# Reading a nanobody's interface with a replication factor-A domain

The target is a protein from fabid plants that contains a replication factor-A protein 1 N-terminal domain. The site combines loops, including the start of the chain, with neighbouring strands. The binder is a 113-residue nanobody.

Target sequence: MPVHLTPNAISAIVAGDVNSKPLVQVLDIKLIGNAQERYSLLISDAVSAEQAMLATQLNDIVKTGRVKKGSVIQLIDYVCSPIKNRKFVLSLVLH

Starting nanobody: EVQLVESGGGVVQPGGSLRLSCVASRITVSRYIIAWYRQTPGNQRDWLATILISGTTEYADSVKGRFTVSRDNAKNTVYLQMNSLRPEDTALYYCRDLRSNYWGQGTLVTVSS

Backbone model:
Amino acid sequence: MPVHLTPNAISAIVAGDVNSKPLVQVLDIKLIGNAQERYSLLISDAVSAEQAMLATQLNDIVKTGRVKKGSVIQLIDYVCSPIKNRKFVLSLVLH
Amino acid sequence: EVQLVESGGGVVQPGGSLRLSCVASRITVSRYIIAWYRQTPGNQRDWLATILISGTTEYADSVKGRFTVSRDNAKNTVYLQMNSLRPEDTALYYCRDLRSNYWGQGTLVTVSS
């Protein structure tokens, strides 16, 4: 069965949606801190792509390889600040 | 450097069909997520359709059933088949790799009687 993404999920989250549980694809993963281990994921809803910070309690999903480049994940808990520098943080995902 | 070149635009009558091409150089299209967009003057680009690495496709509601995105790996090309064209489909059409912020020049489609 083909795995579909949830188009327009990113724009909905940026506009304030906190209730949907969209499917997105991980396009890239970067480690962005030496002193405090933190991962940034490039995620896509098939319409666009956006950088999202992984909450540090989730670091193990990346470190163990359960989430990697190409993974499709479901966003369960997340927040996107509407203010400057738009802070998009993923607090719970299903993989 | 990823370069995608759009072509196949032209003038067609309402109800007509047109196939756009997105030809890649320096990359293998099957390893990237490729999406089609269109833009009218003074407006933001509208997303139309995407083909995922897996070959799964996604469509905007506005074009579902009329437009089909496909990929020909031998020609390193992604196509947008546009059927039942309407005057409101008149726009500049772009393809893009979703990991990139590169936008090409686009290909113009004019639907007019």
């Amino acid at each position: 069965m083909p795995v579909h993404l949830t188009p327009n999920a990113i724009s909905a989250i940026v506009a304030g949606d906190v209730n949907s549980k969209p499917l997105v694809q991980v396009l890239d993963i970067k480690l962005i801190g030496n002193a405090q281990e933190r991962y940034s994921l490039l995620i896509s809803d098939a319409v666009s792509a956006e950088q999202a910070m992984l909450a540090t309690q989730l670091n193990d999903i990346v470190k163990t390889g359960r989430v990697k480049k190409g993974s499709v994940i479901q966003l369960i808990d997340y927040v996107c600040s509407p203010i400057k520098n738009r802070k998009f943080v993923l607090s719970l995902v299903l993989h | 450097e990823v370069q995608l070149v759009e072509s196949g635009g032209g003038v067609v009558q309402p109800g007509g069909s047109l196939r756009l091409s997105c030809v890649a150089s320096r990359i293998t299209v099957s390893r990237y997520i490729i999406a089609w967009y269109r833009q009218t003057p003074g407006n933001q680009r509208d997303w139309l359709a995407t083909i995922l690495i897996s070959g799964t496709t996604e469509y905007a509601d506005s074009v579902k059933g009329r437009f089909t995105v496909s990929r020909d790996n031998a020609k390193n090309t992604v196509y947008l088949q546009m059927n039942s064209l309407r005057p409101e489909d008149t726009a500049l059409y772009y393809c893009r790799d979703l990991r990139s912020n590169y936008w090409g020049q686009g290909t113009l489609v004019t639907v007019s009687s």

Numbering runs sequentially along each chain and follows no antibody scheme. All structures and outcomes here are computed predictions, judged at the interface, and none is measured. Each candidate alters the working design, the best nanobody so far, and is compared with it.

## CDR2 and the target's L5 and A46

The binder's T50 rests on the target's A46 and hydrogen-bonds to its backbone. The binder's L98 also touches A46, while L52 lies against the target's L5. Is T50->S with L52->H and L98->Q a predicted downgrade?

Result: Yes, a large one. No reliable pose emerges. Two hydrophobic contacts become more polar at once, which may matter, but no single change can be blamed.

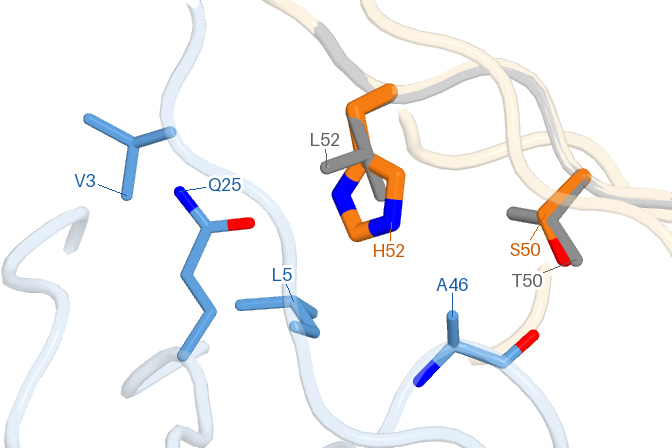
L52->H and T50->S are overlaid on the earlier pose near the target's V3, L5, Q25 and A46, with old side chains gray, new ones orange and target residues blue. Here and below, any dashes link polar atoms that lie close in one sampled model; only those that persist from model to model count as bonds in the text.

Take T50->W, L52->I and T56->Y. The first two sit at the target's A46 and L5, and T56 touches its P2 and H4. Is the predicted effect on affinity positive, negative or null?

Result: Strongly negative, with no trustworthy pose. Two new aromatic side chains may crowd the interface.

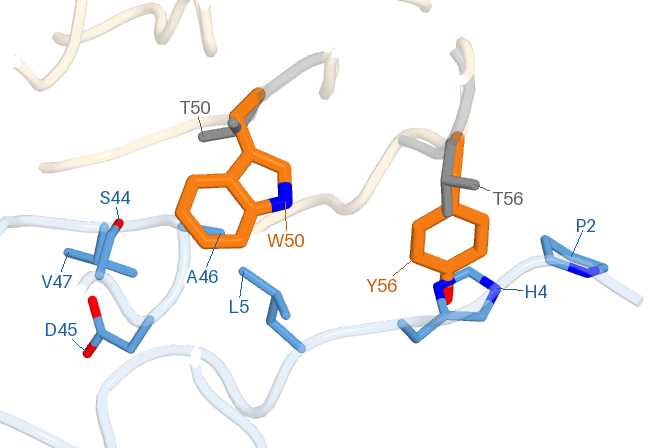
T50->W and T56->Y are overlaid on the earlier pose near the target's P2, H4 and A46.

What would you expect from T50->W alone, replacing the threonine that bonds to the target's A46?

Result: Expect much weaker binding. The model again cannot place the nanobody with confidence. Tryptophan is enough to cause this, probably because it lacks room and removes the hydroxyl.

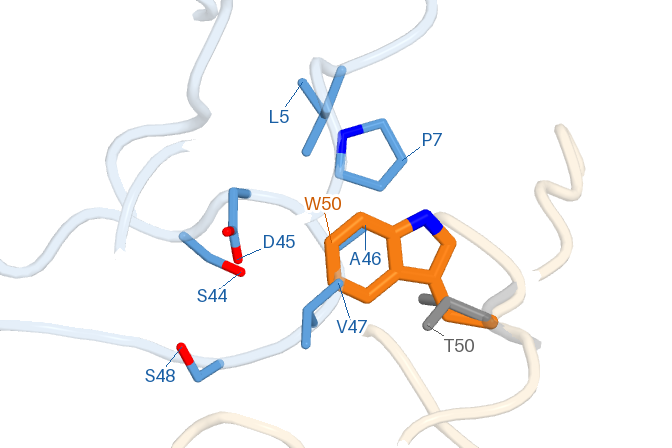
T50->W is overlaid on the earlier pose near the target's L5, A46 and V47.

L52->F puts an aromatic ring where leucine meets the target's L5. Should we predict a downgrade?

Result: Yes, a severe one, with no dependable pose. Both side chains are hydrophobic, so size or shape is the likely problem.

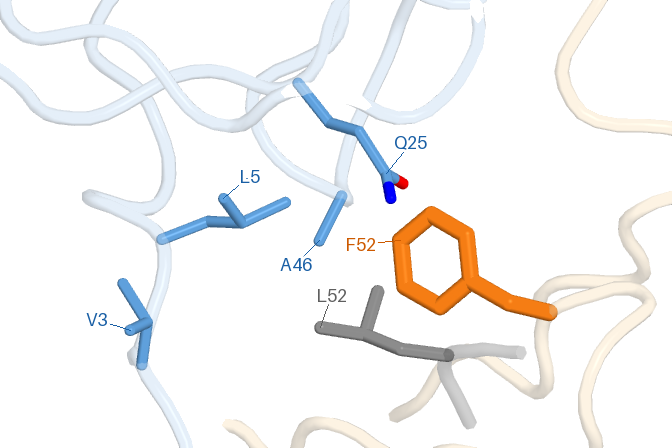
L52->F is shown with the target's V3, L5, Q25 and A46.

L52->I keeps the size of that side chain against the target's L5 but moves its branch toward the backbone. Is the modelled effect positive, negative or null?

Result: Positive. I52 touches the target's L5 and Q25, and the binder's I53 gains packing and a backbone hydrogen bond with Q25, though T56 loses the target's P2. Isoleucine seems to seat CDR2 better against the strand. The change joins the working design.

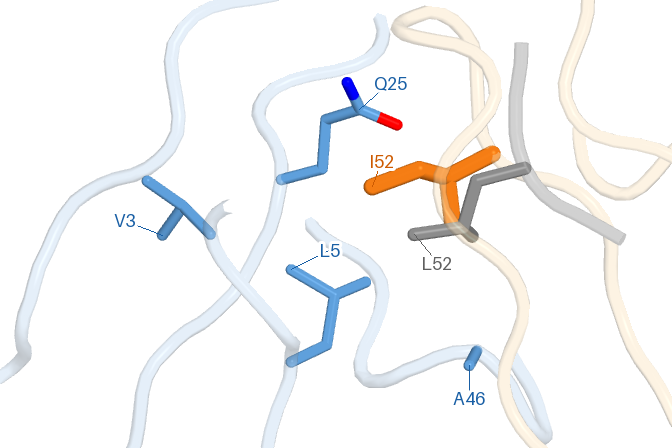
L52->I is shown with the target's V3, L5, Q25 and A46.

T50->S removes a methyl group from the residue bonded to the target's A46. What would you expect?

Result: Expect stronger binding, probably. S50 keeps both the bond and the packing. The binder's L98 gains the target's S48, while W47 loses some contact with A46. A smaller hydroxyl-bearing residue may fit this tight spot more easily, and S50 is carried forward.

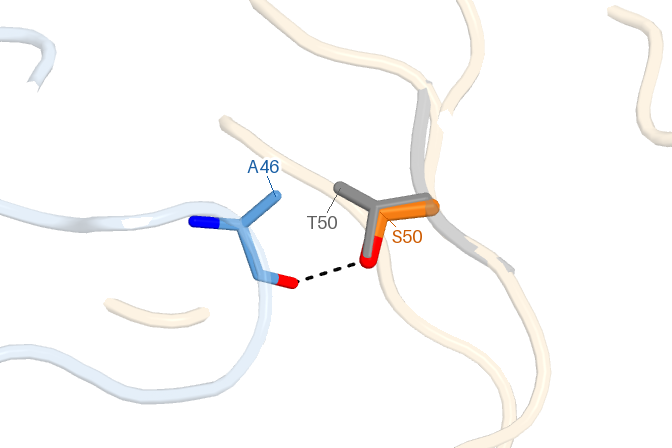
T50->S is shown beside the target's A46.

## CDR3, CDR1 and the target's L27 and K69

Now the binder's I52 touches the target's L5, L98 touches A46 and S48, and R99 lies on L27 and L42, near the like charge of K69. Is I52->D with L98->N and R99->I a predicted downgrade?

Result: Yes, a steep one, and no credible pose remains. Burying aspartate against leucine is a plausible cost, though it is not tested alone.

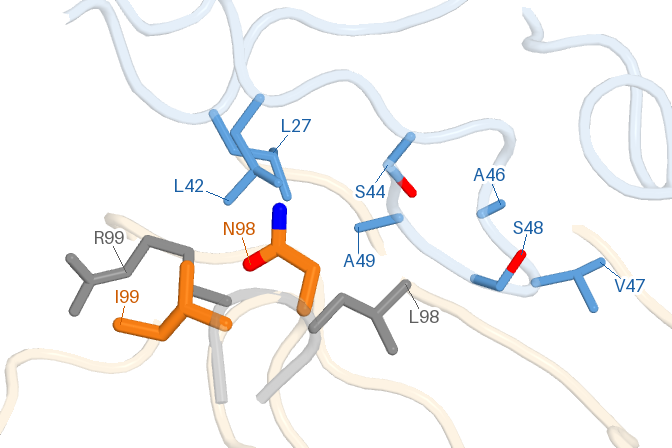
R99->I and L98->N are overlaid on the earlier pose near the target's L27, L42, A46 and S48.

The binder's S100 has no consistent contact with the target. Is the computed effect of S100->R positive, negative or null?

Result: Essentially null. Arginine finds no lasting partner either, so it probably faces solvent. The working design keeps serine.

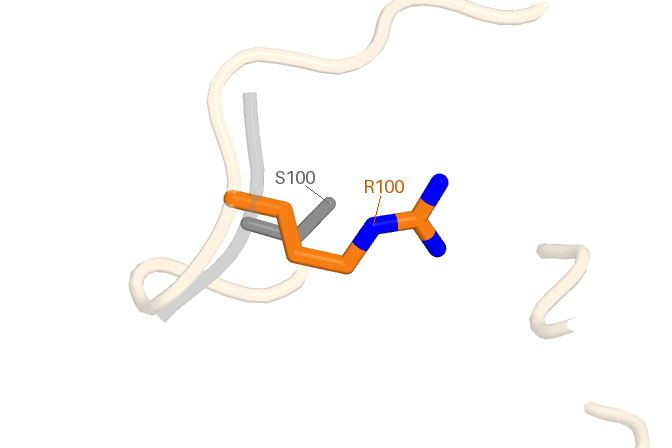
S100->R is shown with no target residue close enough to draw.

R99->P replaces the long, charged side chain on the target's L27 and L42 with a compact ring. What would you expect?

Result: Expect roughly unchanged binding. P99 keeps only L42, the like-charge pairing with K69 disappears, and the binder's T57 gains a backbone hydrogen bond to the target's H4. Gains and losses may cancel, and the change is not kept.

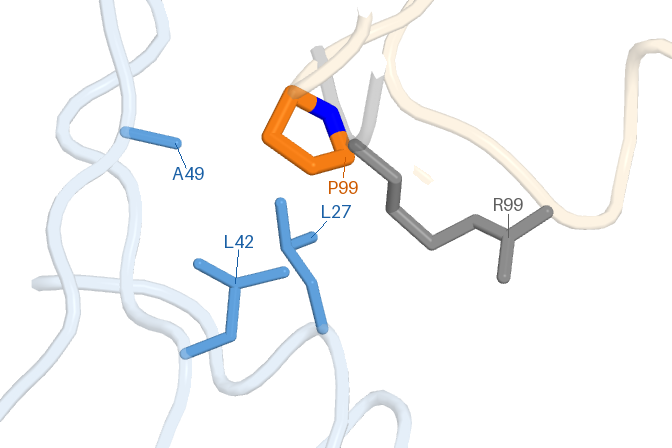
R99->P is shown with the target's L27, L42 and A49.

The binder's Y32 only grazes the target's K69. Is Y32->F, which removes its hydroxyl, a predicted downgrade?

Result: No, essentially a lateral move. F32 makes no regular contact, suggesting that the hydroxyl contributes little. Tyrosine stays.

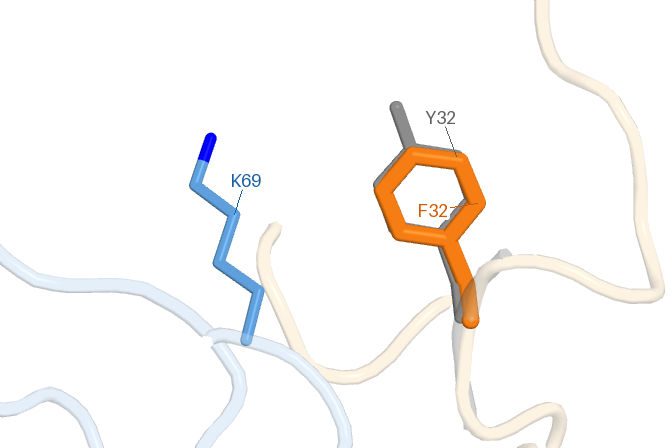
Y32->F is shown near the target's K69.

L98->I reshapes the side chain lying on the target's A46 and S48. Is the predicted effect positive, negative or null?

Result: About null. I98 touches the target's V47 and S48, the binder's W47 regains packing on A46, and R99 loses the target's L27. This looks like an even trade, and leucine stays.

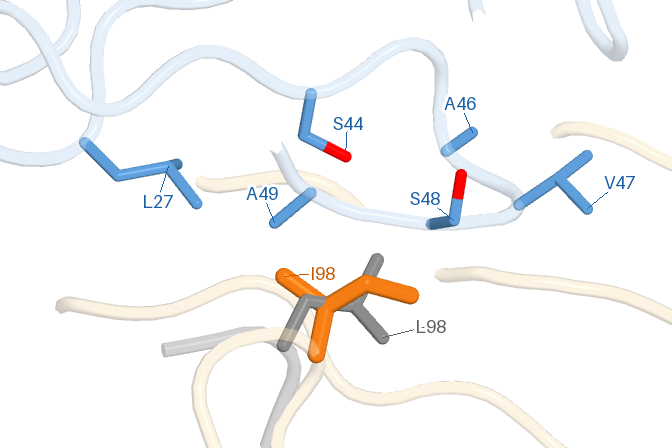
L98->I is shown with the target's A46, V47 and S48.

## CDR2 along the target's H4 and Q25

The binder's S50 bonds to the target's A46, I53 bonds to and rests on Q25, and T56 touches H4. What would you expect from S50->R, I53->K and T56->L together?

Result: Expect far weaker binding, with no convincing pose. Given the tryptophan result, a bulky arginine at position 50 is a suspect, but the changes are not separated.

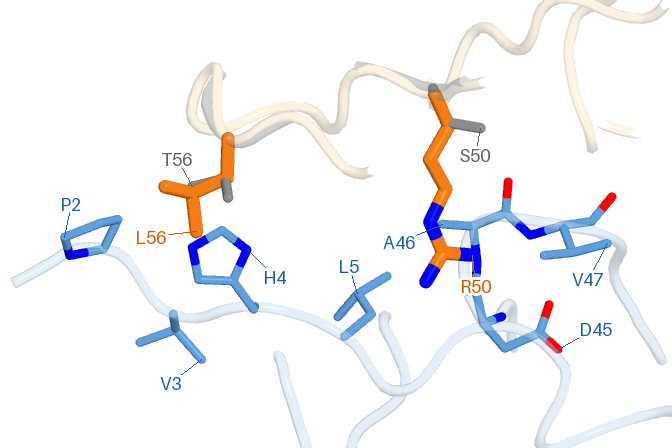
S50->R and T56->L are overlaid on the earlier pose near the target's P2, H4 and A46.

Consider Y32->D, T56->L and R99->G. The old residues respectively brush the target's K69, touch H4, and lie on L27 and L42. Is this candidate a predicted downgrade?

Result: No, an upgrade. L56 spreads across the target's P2, V3 and H4. D32 has no stable contact, G99 only skims L27 and L42, and the binder's R31 gains a backbone hydrogen bond to the target's K69. Wider hydrophobic coverage and less positive charge near K69 could both help, so credit cannot be assigned. All three changes enter the working design.

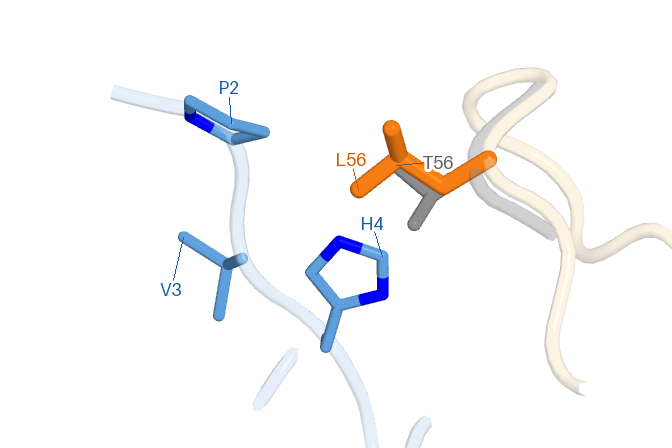
T56->L is shown with the target's P2, V3 and H4.

The binder's E58 hydrogen-bonds to the target's H4 and the backbone of L5, and rests on H4 and A46. Combine E58->I with I53->T at the target's Q25 and L56->M over P2, V3 and H4. Is the modelled effect positive, negative or null?

Result: Negative. I58 merely touches L5, M56 loses P2, and T53 still bonds to and touches Q25. The binder's R31 also loses its bond to K69. Losing glutamate's hydrogen bonds is a plausible cause, though not an isolated one.

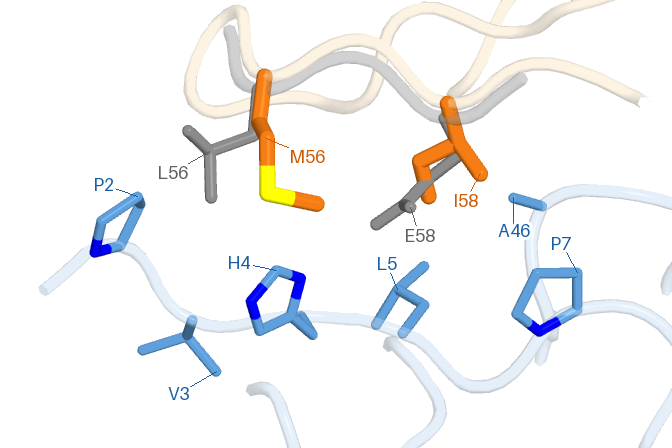
E58->I and L56->M are shown with the target's P2, V3, H4 and L5.

I53->A trims the side chain on the target's Q25, where the binder's backbone also makes a hydrogen bond. What would you expect?

Result: Expect weaker binding, likely. The backbone bond survives, but the packing on Q25 goes, as does the binder's R31 bond to K69. New contact between the binder's E58 and the target's P7 does not compensate. The isoleucine side chain apparently contributes in its own right.

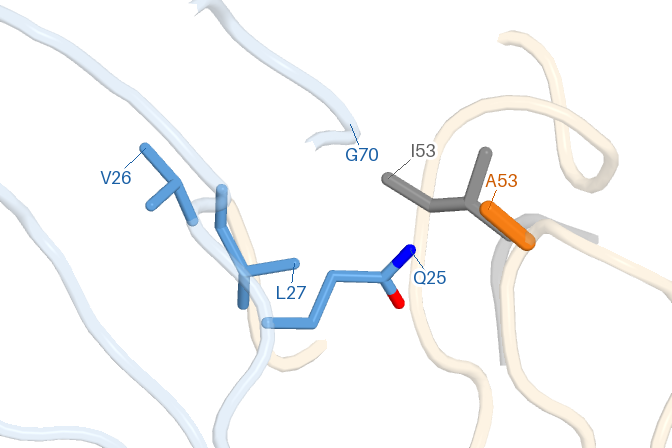
I53->A is shown with the target's Q25, V26, L27 and G70.

## Around the target's A46 and K69

The binder's I33 now touches the target's Q25, L27 and A46, I53 sits on Q25, and L56 covers P2, V3 and H4. Is I33->Y with I53->L and L56->Y a predicted downgrade?

Result: Yes, a large one, without a reliable pose. Tyrosine may overfill the space at position 33, although either of the other changes could contribute.

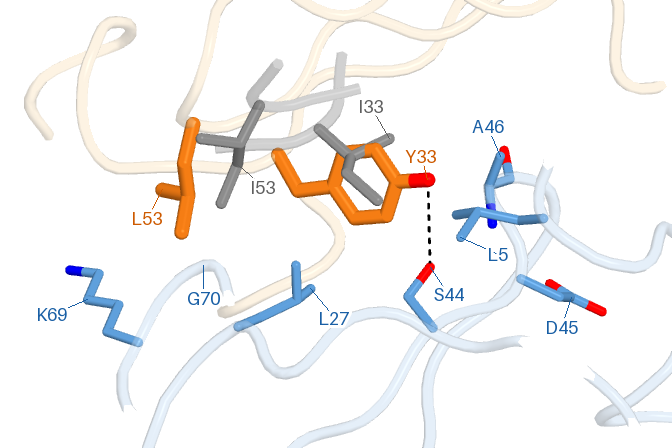
I33->Y and I53->L are overlaid on the earlier pose near the target's L27, A46 and K69.

S50->T restores the methyl group where serine bonds to the target's A46. In this altered setting, is the predicted effect positive, negative or null?

Result: Negative. T50 keeps the same contacts, but the binder's I33 loses A46. The methyl may hold that target loop slightly farther away. Serine is favored in both settings.

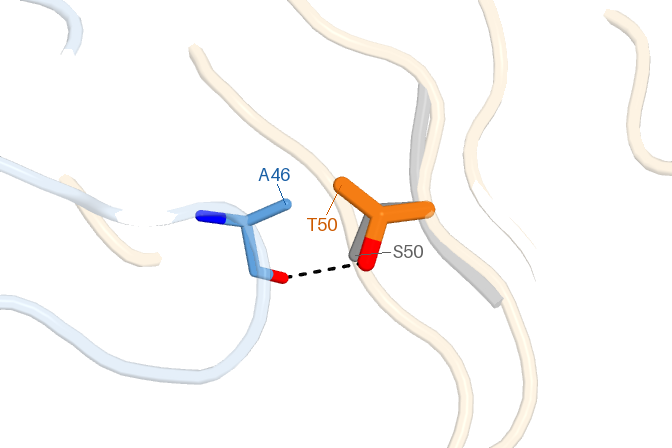
S50->T is shown beside the target's A46.

The binder's D32 has no regular partner, E58 bonds to the target's H4 and L5, and G99 skims L27 and L42. What would you expect from D32->K, E58->L and G99->N?

Result: Expect weaker binding, likely. K32 finds no partner, while N99 touches L27 and L42 and bonds to the backbone of L27. L58 touches L5, P7 and A46 but makes no hydrogen bonds. The binder's L56 loses V3, and R31 moves away from K69. Both candidates lacking E58 fare worse, which suggests that its bonds matter without proving it.

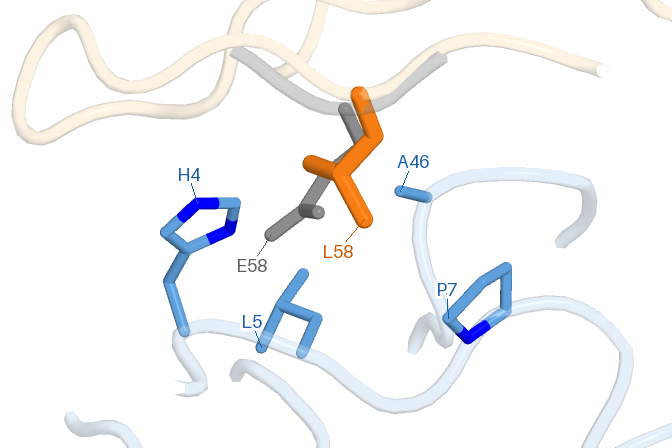
E58->L is shown with the target's H4, L5, P7 and A46.

The binder's R31 makes a backbone hydrogen bond to the target's K69 despite their like charges. Is R31->K a predicted downgrade?

Result: No, essentially a lateral move, and arginine stays. K31 has no consistent contact. Either the bond is worth little or relief from charge repulsion offsets its loss.

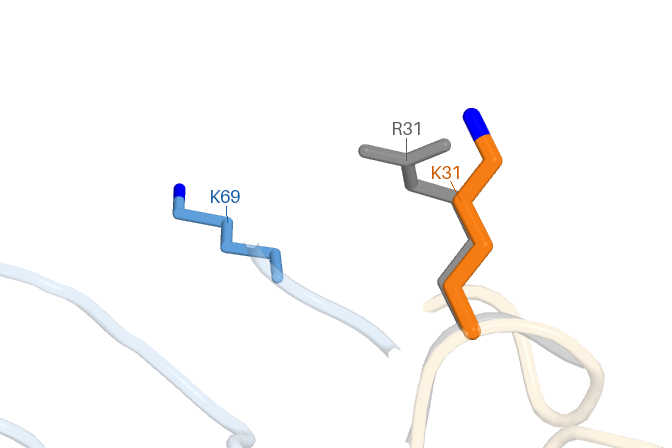
R31->K is shown near the target's K69.

## The whole interface

The best design carries Y32->D, T50->S, L52->I, T56->L and R99->G. It is predicted to bind far better than the starting nanobody, with a confidently modelled interface.

Final nanobody: EVQLVESGGGVVQPGGSLRLSCVASRITVSRDIIAWYRQTPGNQRDWLASIIISGLTEYADSVKGRFTVSRDNAKNTVYLQMNSLRPEDTALYYCRDLGSNYWGQGTLVTVSS

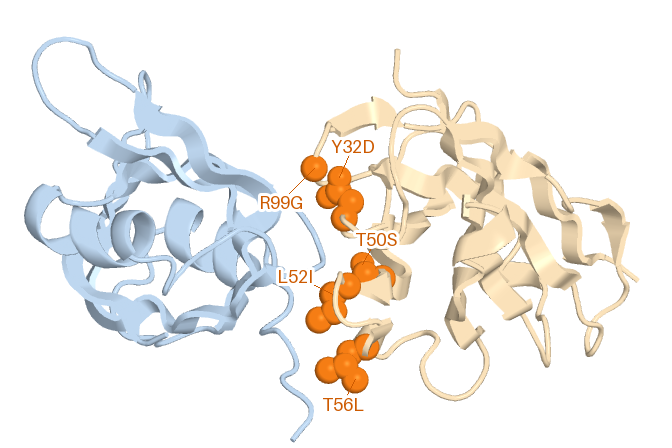
The whole complex shows the target in pale blue and the binder in pale orange, with side chains that differ from the start as orange spheres.

The predictions favor a close fit around the target's A46 and V47. The binder's framework residues Y37 and W47, never varied here, hydrogen-bond to the backbone of that loop, while I33 and L98 rest against it. Position 50 does best with serine, which offers a hydroxyl and little bulk.

Along the rest of CDR2, the predictions favor isoleucine at 52 against the target's L5 and at 53 against Q25. With less certainty, they favor leucine at 56 across P2, V3 and H4, and glutamate at 58 for hydrogen bonds to H4 and L5.

The binder's positions 31, 32, 99 and 100 appear more tolerant, and 98 accepts leucine or isoleucine. The clearest things to avoid, according to the predictions, are large aromatic rings at 50 or 52 and trimming 53 to alanine. Replacing E58 with a hydrophobic residue also looks risky.